Interviewer: The starting design is a 67-residue minibinder against a type 11 methyltransferase from Cystobacterineae.

Target: MSSPAETYLRDFHRRLPGVTSREFGGAPVWRNGEGHPSSYSLLESEVPRGEAPLVVLDLACGDGHLLELLARRHQRGLSLLGIDLSEHELAAARTRLKDAATLTHGRAQSLPYPEASVDLVLSHLAFMLMDDVETVLSELRRVLKPTGRVSMVIGGGPLRNEAFDQYLRLLRPVLATTPNAPLPLGDPRVRTSEGLAELFRDFTELHIQNLEVQGDGPPELVWDSLTRTYDADRLSESARDALEADFLRAVEPLRLADGTLPFRWSMRQVTATRP

Starting design: MTEKEIEDRMVDAYQRALDEDGKSPSKRRAVLKDMMEEYAAENPGLADQLRPVYRSAITRAWRRLYK

Here is the predicted structure of the unmutated complex.
Amino acid sequence: MSSPAETYLRDFHRRLPGVTSREFGGAPVWRNGEGHPSSYSLLESEVPRGEAPLVVLDLACGDGHLLELLARRHQRGLSLLGIDLSEHELAAARTRLKDAATLTHGRAQSLPYPEASVDLVLSHLAFMLMDDVETVLSELRRVLKPTGRVSMVIGGGPLRNEAFDQYLRLLRPVLATTPNAPLPLGDPRVRTSEGLAELFRDFTELHIQNLEVQGDGPPELVWDSLTRTYDADRLSESARDALEADFLRAVEPLRLADGTLPFRWSMRQVTATRP
Amino acid sequence: MTEKEIEDRMVDAYQRALDEDGKSPSKRRAVLKDMMEEYAAENPGLADQLRPVYRSAITRAWRRLYK
């Protein structure tokens, strides 16, 4: 039943469980120049406080980090749903959340929820990887109540800087000799504001906000973060080791006085309303 | 074991790996990743905290290199 992209993503998250929440769960983010604890906390803040009943779905919930932030509120009216393609990530989520959320193994293209049953859909660093996003959005529109909202964090490659330029310069020749063709992940329309507007044409109040996420650190840790990407996963271990040695040498002049490299990730927060 | 004790051991292990001929950066980090697995098995209540500890240990070791 799984597409090649879905098969790859399930295997990637089996090999690297919790990779996203471990990398970004504690990474400060800036939106409009204001700092926040993480890109997850920005999504968590979309959920109104109060006692009114609210059904919140975490689409592609991974290891349950976002759902845990919501569960820790102990908000009486809040009903938490999560769905993910990866059984390995869900096993971690079930351990983390126990009875705090209803978790389902499934695909975003076929949501096991009734029409007009969900107040808010949240998703963190998943939509840009999904196949058939037209069907995903159709399913989101179906399950959301009228005036319900969706809020997603998407992107988010490195923000361009000198260290990332060195990484790309060194990586491109190595990828050109790699025997496997790149596996296409996601719909390219997700990568631009114009494409997002086309995709979300059946929603209203579309807002796109740029985010910068902290990634500064010693060069070896910046490298470690870069290799947790799908492009780097295409390399053999020996090719990654050789590339790392070259990277560390190339970025040495870029190191700040405290030994760290300046580095940030670029993401976007996309919000919209079901009419 | 405490997080601090684990971190100190990781710093020392990383420093030793830095001194070894032929050990690449990824192999140095692998030593600490193996330690994370061992400590997580021995200390289940600390498992979620070991990656921050790992990152802190590498940062401390790098500070020693660059004074």

How does it sit?

Designer: Its second and third helices make most of the contacts. From helix 2, R29 forms salt bridges with the target's acidic E220, D224 and E244, while S26 hydrogen-bonds to target D241. Along helix 3, R55, I58, T59 and W62 cover the target stretch from P218 to L221. Binder Y14, in helix 1, hydrogen-bonds to target E220. All structures and binding changes here come from a computational model assessing predicted interfaces, not from measurements.

Interviewer: What does R55K do to the binder?

Designer: It is predicted to stabilize the complex and becomes the incumbent, the design that further changes build on. Arginine at this helix 3 position rests against target L221. Lysine keeps that contact and adds a salt bridge to target E23, so the shorter side chain may place its charge better.

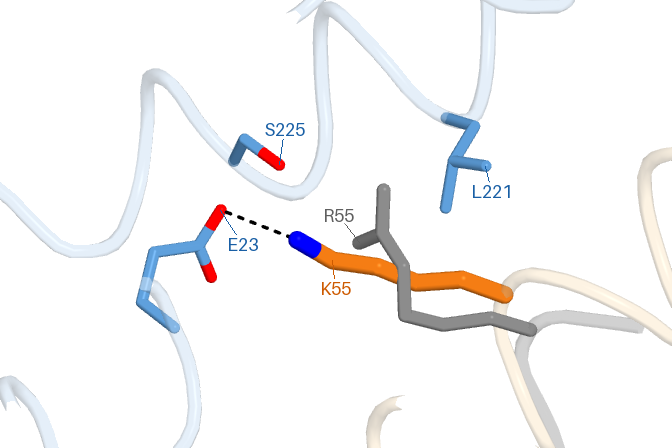
R55K beside target E23, L221 and S225, with the old side chain gray, the new one orange and target residues blue. The close-ups each come from a single predicted structure, whose polar contacts are dashed; the description keeps to bonds found in a majority of the models.

Interviewer: What about Y14T/L18Q/R63M?

Designer: That design scores far below the incumbent and has no reliable placement on the target. Beforehand, Y14 hydrogen-bonds to target E220, L18 grazes the same glutamate, and R63 brushes target D258 and T260. Threonine probably cannot match tyrosine's reach, although the effects of the changes cannot be separated.

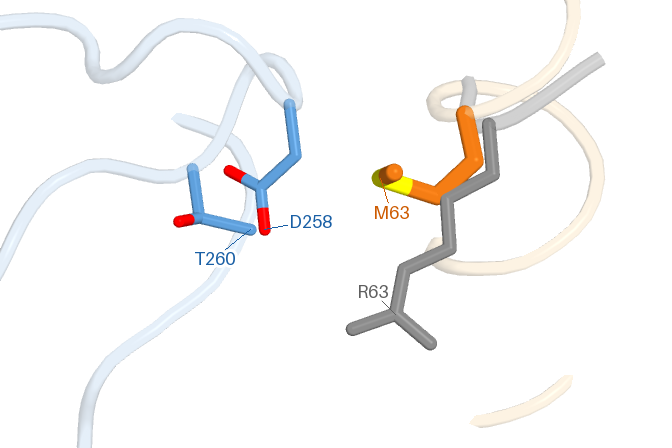
R63M overlaid on the earlier pose, near target D258 and T260.

Interviewer: How does R29K/P52A compare?

Designer: Computed binding goes down, so the incumbent stays. Lysine retains arginine's salt bridges to target D224 and E244 but only packs against E220. Arginine's broad charged group may span these acids better. In helix 3, A52 gives up proline's faint touch on target R22. Salt bridges from binder K33 to target D224 and binder D48 to target R96 also disappear, so the cost may be spread out.

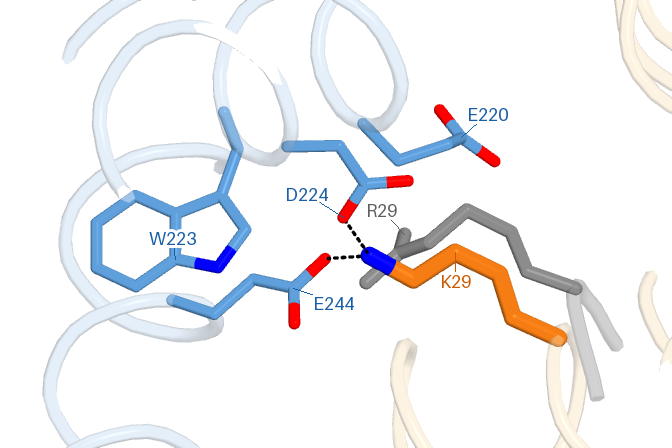
R29K among target E220, W223, D224 and E244.

Interviewer: And A47S/D48L/K55T, all in helix 3?

Designer: Together they are predicted to be highly damaging, and the bound arrangement becomes uncertain. A47 has no lasting contact, but D48 pairs with target R96, despite the target's nearby D63 and E68, and K55 pairs with target E23. Neither leucine nor threonine can form a salt bridge, which may explain the drop.

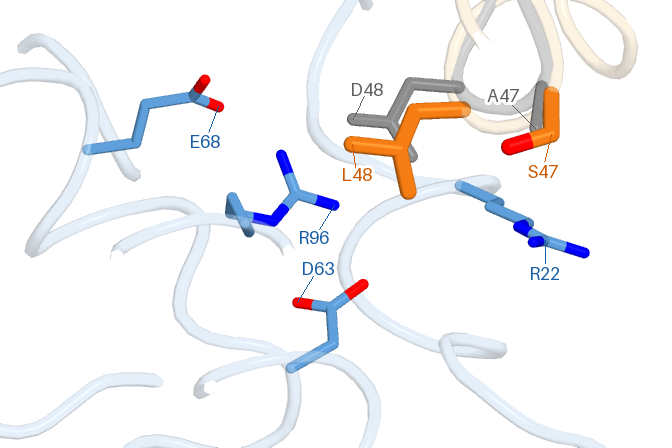
D48L and A47S overlaid on the earlier pose, with target R22, D63, E68 and R96.

Interviewer: What happens with A47L/R51K/K55R?

Designer: Computed binding falls sharply, leaving no trustworthy new contacts to read. In the incumbent, R51 packs against target R22 and R228 and forms salt bridges with E23 and D224. Lysine may not sustain that network, and K55R undoes the earlier gain. The larger side chain at 47 could also contribute.

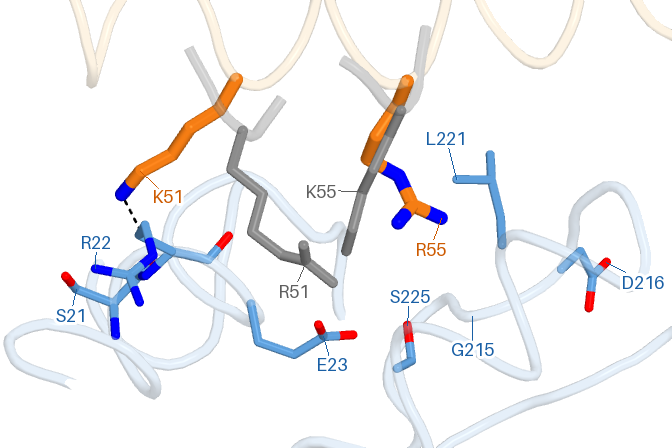
R51K and K55R with nearby target residues, including R22, E23 and L221.

Interviewer: Where does D48P/K55R/Y66R land?

Designer: Far below the incumbent, with no dependable bound structure. Proline removes the charge that pairs with target R96 and may disturb helix 3, since it lacks a backbone amide hydrogen. The design also replaces the lysine paired with target E23 and the tail tyrosine lying against target R255, D258 and G259. No single change can be blamed.

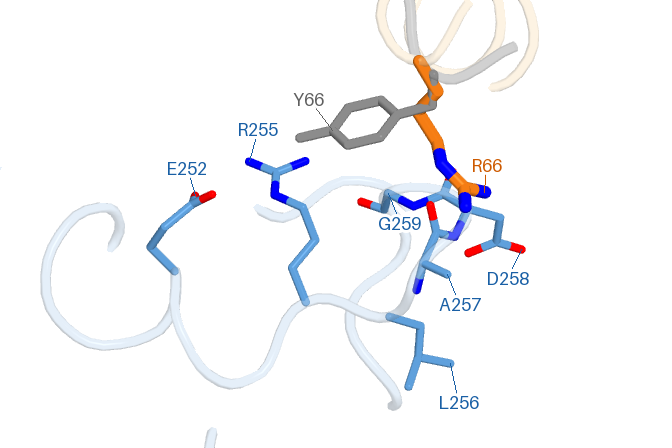
Y66R overlaid on the earlier pose, beside target E252 and the loop from R255 to G259.

Interviewer: What is the prediction for K23L/R51Y/R64E?

Designer: It is predicted to be beneficial, and all three changes carry forward. Y51 keeps the packing against target R22, giving up arginine's salt bridges to target E23 and D224 but also removing a positive charge beside target R228. Relief of that repulsion may help. Positions 23 and 64 make no steady contact before or after. The contacts explain this only partly, because binder K55 loses its salt bridge and binder K33 now sits near target R228.

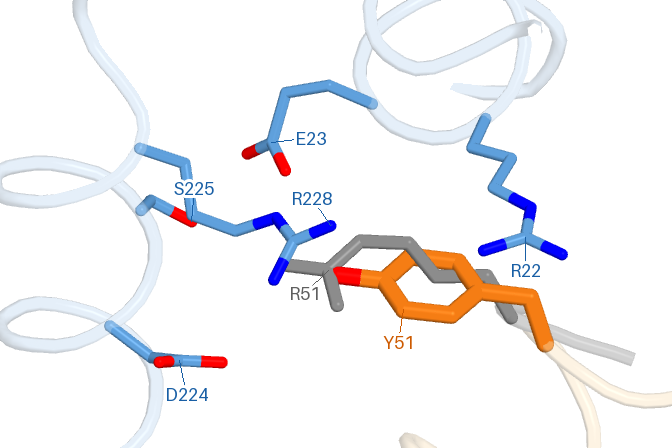
R51Y with target R22, E23, D224, S225 and R228.

Interviewer: From there, what does Y51F/Y54K do?

Designer: It is predicted to destabilize the complex greatly and is not kept. F51 still lies against target R22. Its helix 3 neighbor Y54 only skims target L221 and D224, whereas K54 brings a positive charge close to target R228. Binder R29 also loses its hold on target E220. Repulsion is a plausible cause, though the missing hydroxyl at 51 may matter too.

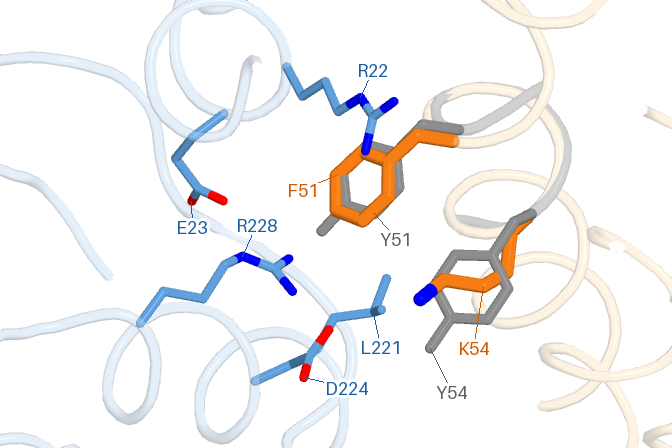
Y51F and Y54K near target R22, E23, L221, D224 and R228.

Interviewer: And Y66R by itself?

Designer: It is predicted to be neutral, so the incumbent stands. Tyrosine hydrogen-bonds to target R255 and packs against it; arginine keeps the packing but puts like charges together. Elsewhere, binder W62 gains contact with target L248, and binder R29 loses its salt bridge to target D224. In this background, the tail tyrosine appears dispensable.

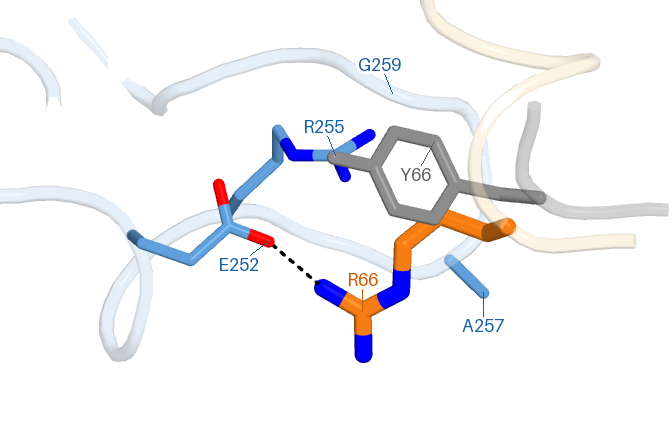
Y66R beside target E252, R255, A257 and G259.

Interviewer: How does R29F/K55L/R63L fare?

Designer: It is predicted to be strongly deleterious, and the binder cannot be placed with confidence. Phenylalanine cannot replace R29's salt bridges to target E220, D224 and E244, and a nonpolar ring probably suits those acids poorly. K55's packing against target L221 and R63's glancing contact with target D258 are also at stake.

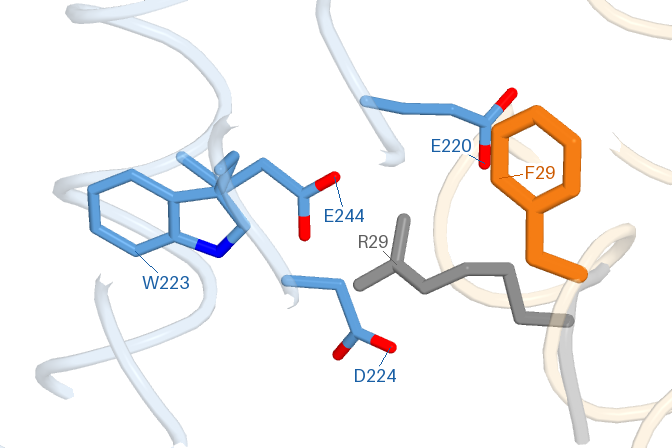
R29F overlaid on the earlier pose, among target E220, W223, D224 and E244.

Interviewer: What comes of K55S/I58S?

Designer: Computed binding goes down steeply, with no convincing pose. In the incumbent, both helix 3 residues press against target L221, and I58 also meets target E220. Small, polar serines probably leave that surface poorly covered. Even lysine offers a useful length of hydrocarbon for packing.

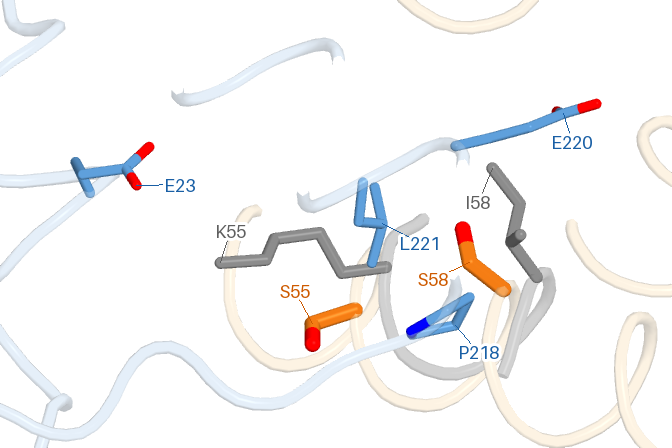
I58S and K55S with target E23, P218, E220 and L221.

Interviewer: What about S26Y/R29T, in helix 2?

Designer: This pair scores far below the incumbent, and its position on the target is unresolved. Threonine is short and uncharged, so it cannot reproduce R29's salt bridges to the target's acidic cluster. Tyrosine puts a bulky ring where serine hydrogen-bonds to target D241. Either or both could be responsible.

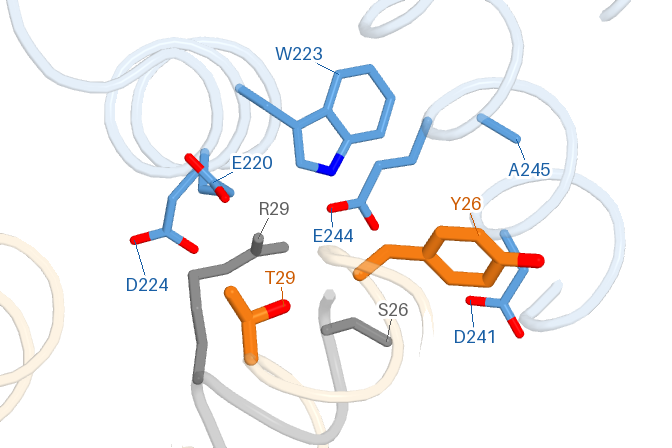
R29T and S26Y with nearby target residues, including E220, D224, D241 and E244.

Interviewer: How about L18M/S24I/Y66R?

Designer: Computed binding goes up, making this the incumbent. In the loop before helix 2, I24 packs against target D241, where serine makes no steady contact. Position 18 stays off the interface. R66 only grazes target R255 and A257, losing tyrosine's hydrogen bond, while binder W62 gains a backbone hydrogen bond to target R255 and binder R63 settles against target D258. Since Y66R alone is predicted to be neutral, the packing by I24 is a plausible contributor, but it is not isolated.

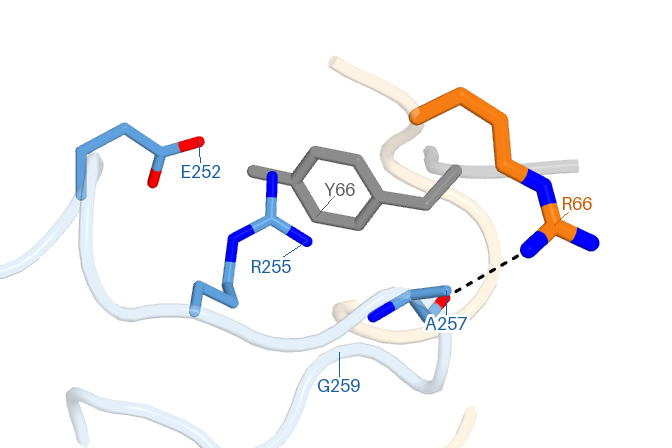
Y66R shown with target E252, R255, A257 and G259.

Interviewer: What does S26R/E37D do?

Designer: It is predicted to be advantageous, and both changes are kept. Where serine hydrogen-bonds to target D241, R26 packs against target E237 and D241 and forms salt bridges with both. A long, positive side chain seems well suited to this acidic stretch. Binder K67 also gains a hydrogen bond to the backbone of target R255. Position 37 has no lasting contact in either form, though an indirect effect remains possible.

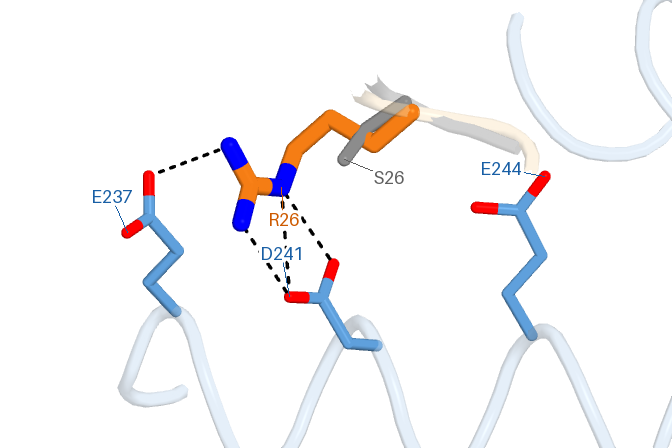
S26R beside target E237, D241 and E244.

Interviewer: And Y14N/I58L/L65Y?

Designer: That design scores below the incumbent and is set aside. N14 loses tyrosine's hydrogen bond and packing with target E220. L58 still meets target P218 and L221 but no longer E220, and binder R29 loses its salt bridge there too. In the tail, Y65 lacks leucine's slight touch on target R255. The pattern suggests that thinner contact around target E220 is costly.

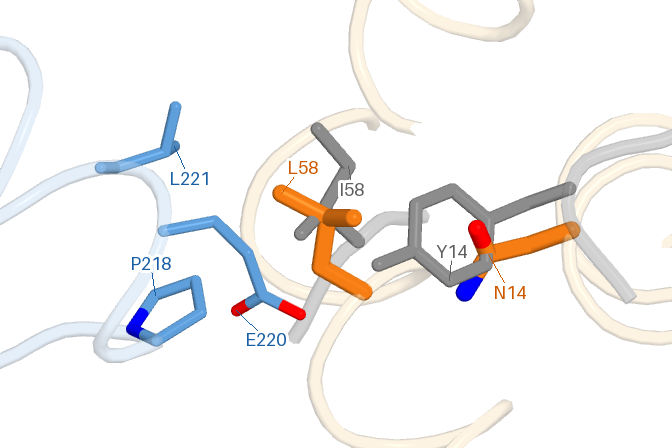
I58L and Y14N around target P218, E220 and L221.

Interviewer: What is the outcome of P25R/R29N/T59K?

Designer: It is predicted to destabilize the complex severely, with no credible bound arrangement. In the incumbent, P25 sits against target E244 and L248, and T59 against target P218. Long, charged replacements may fit those spots badly, while asparagine cannot supply R29's salt bridges to target E220 and E244.

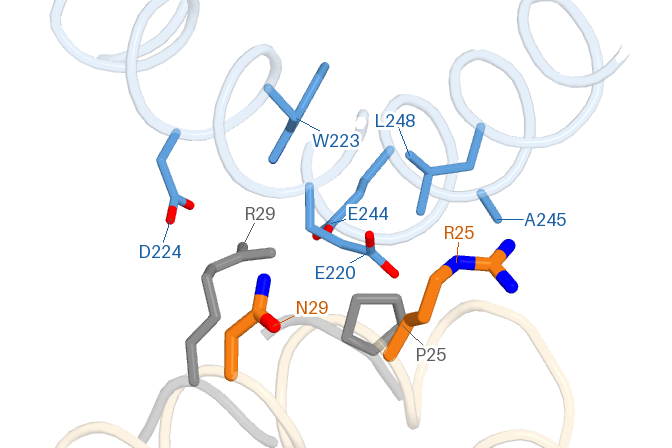
P25R and R29N with nearby target residues, including E220, D224, E244 and L248.

Interviewer: How does R29E/Y51F/K55R come out?

Designer: It is predicted to be very damaging, and its pose is uncertain. Glutamate reverses the charge facing target E220 and E244, probably turning attraction into repulsion. F51 lacks the hydroxyl of Y51, which in the incumbent hydrogen-bonds to target R228, and K55R restores the starting residue beside target L221.

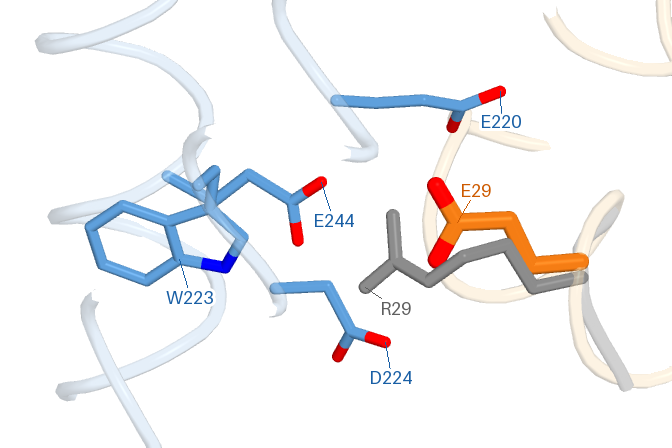
R29E overlaid on the earlier pose, with target E220, W223, D224 and E244.

Interviewer: Which design is best overall?

Designer: The incumbent that emerges with S26R/E37D. It carries L18M/K23L/S24I/S26R/E37D/R51Y/R55K/R64E/Y66R, and its computed binding is far above that of the start.

Final design: MTEKEIEDRMVDAYQRAMDEDGLIPRKRRAVLKDMMDEYAAENPGLADQLYPVYKSAITRAWRELRK

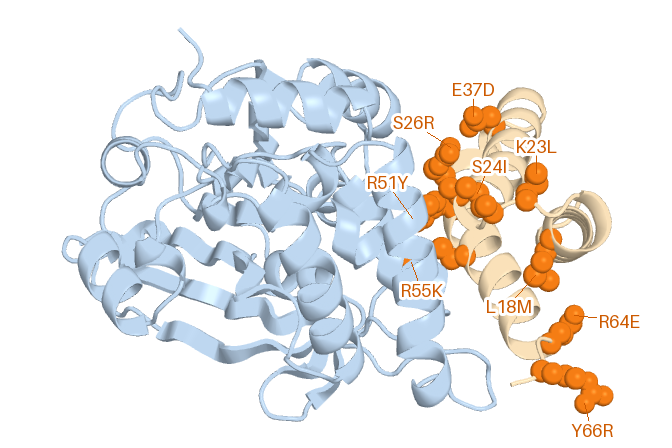
The whole final complex, with the target pale blue, the binder pale orange and side chains that differ from the start as orange spheres.

Interviewer: So what does this target want from a binder?

Designer: The predictions favor long, positive side chains on helix 2, with R26 facing target E237 and D241, and R29 facing target E220 and E244. Every design replacing R29 scores lower, even with lysine, though each includes other changes. Close by, binder I24 and P25 provide packing.

On helix 3, they favor side chains that cover target P218 to L221: lysine at 55, isoleucine at 58, and the threonine at 59 and tryptophan at 62, although W62 is never varied. Binder Y14 and Y51 combine ring packing with hydrogen bonds, to target E220 and R228 respectively, and binder D48 pairs with target R96. Position 66 can take tyrosine or arginine.

The combined changes argue against neutral or acidic residues at 29, small polar ones over target L221, proline at 48, a lysine at 54 beside target R228, and loss of contact around target E220.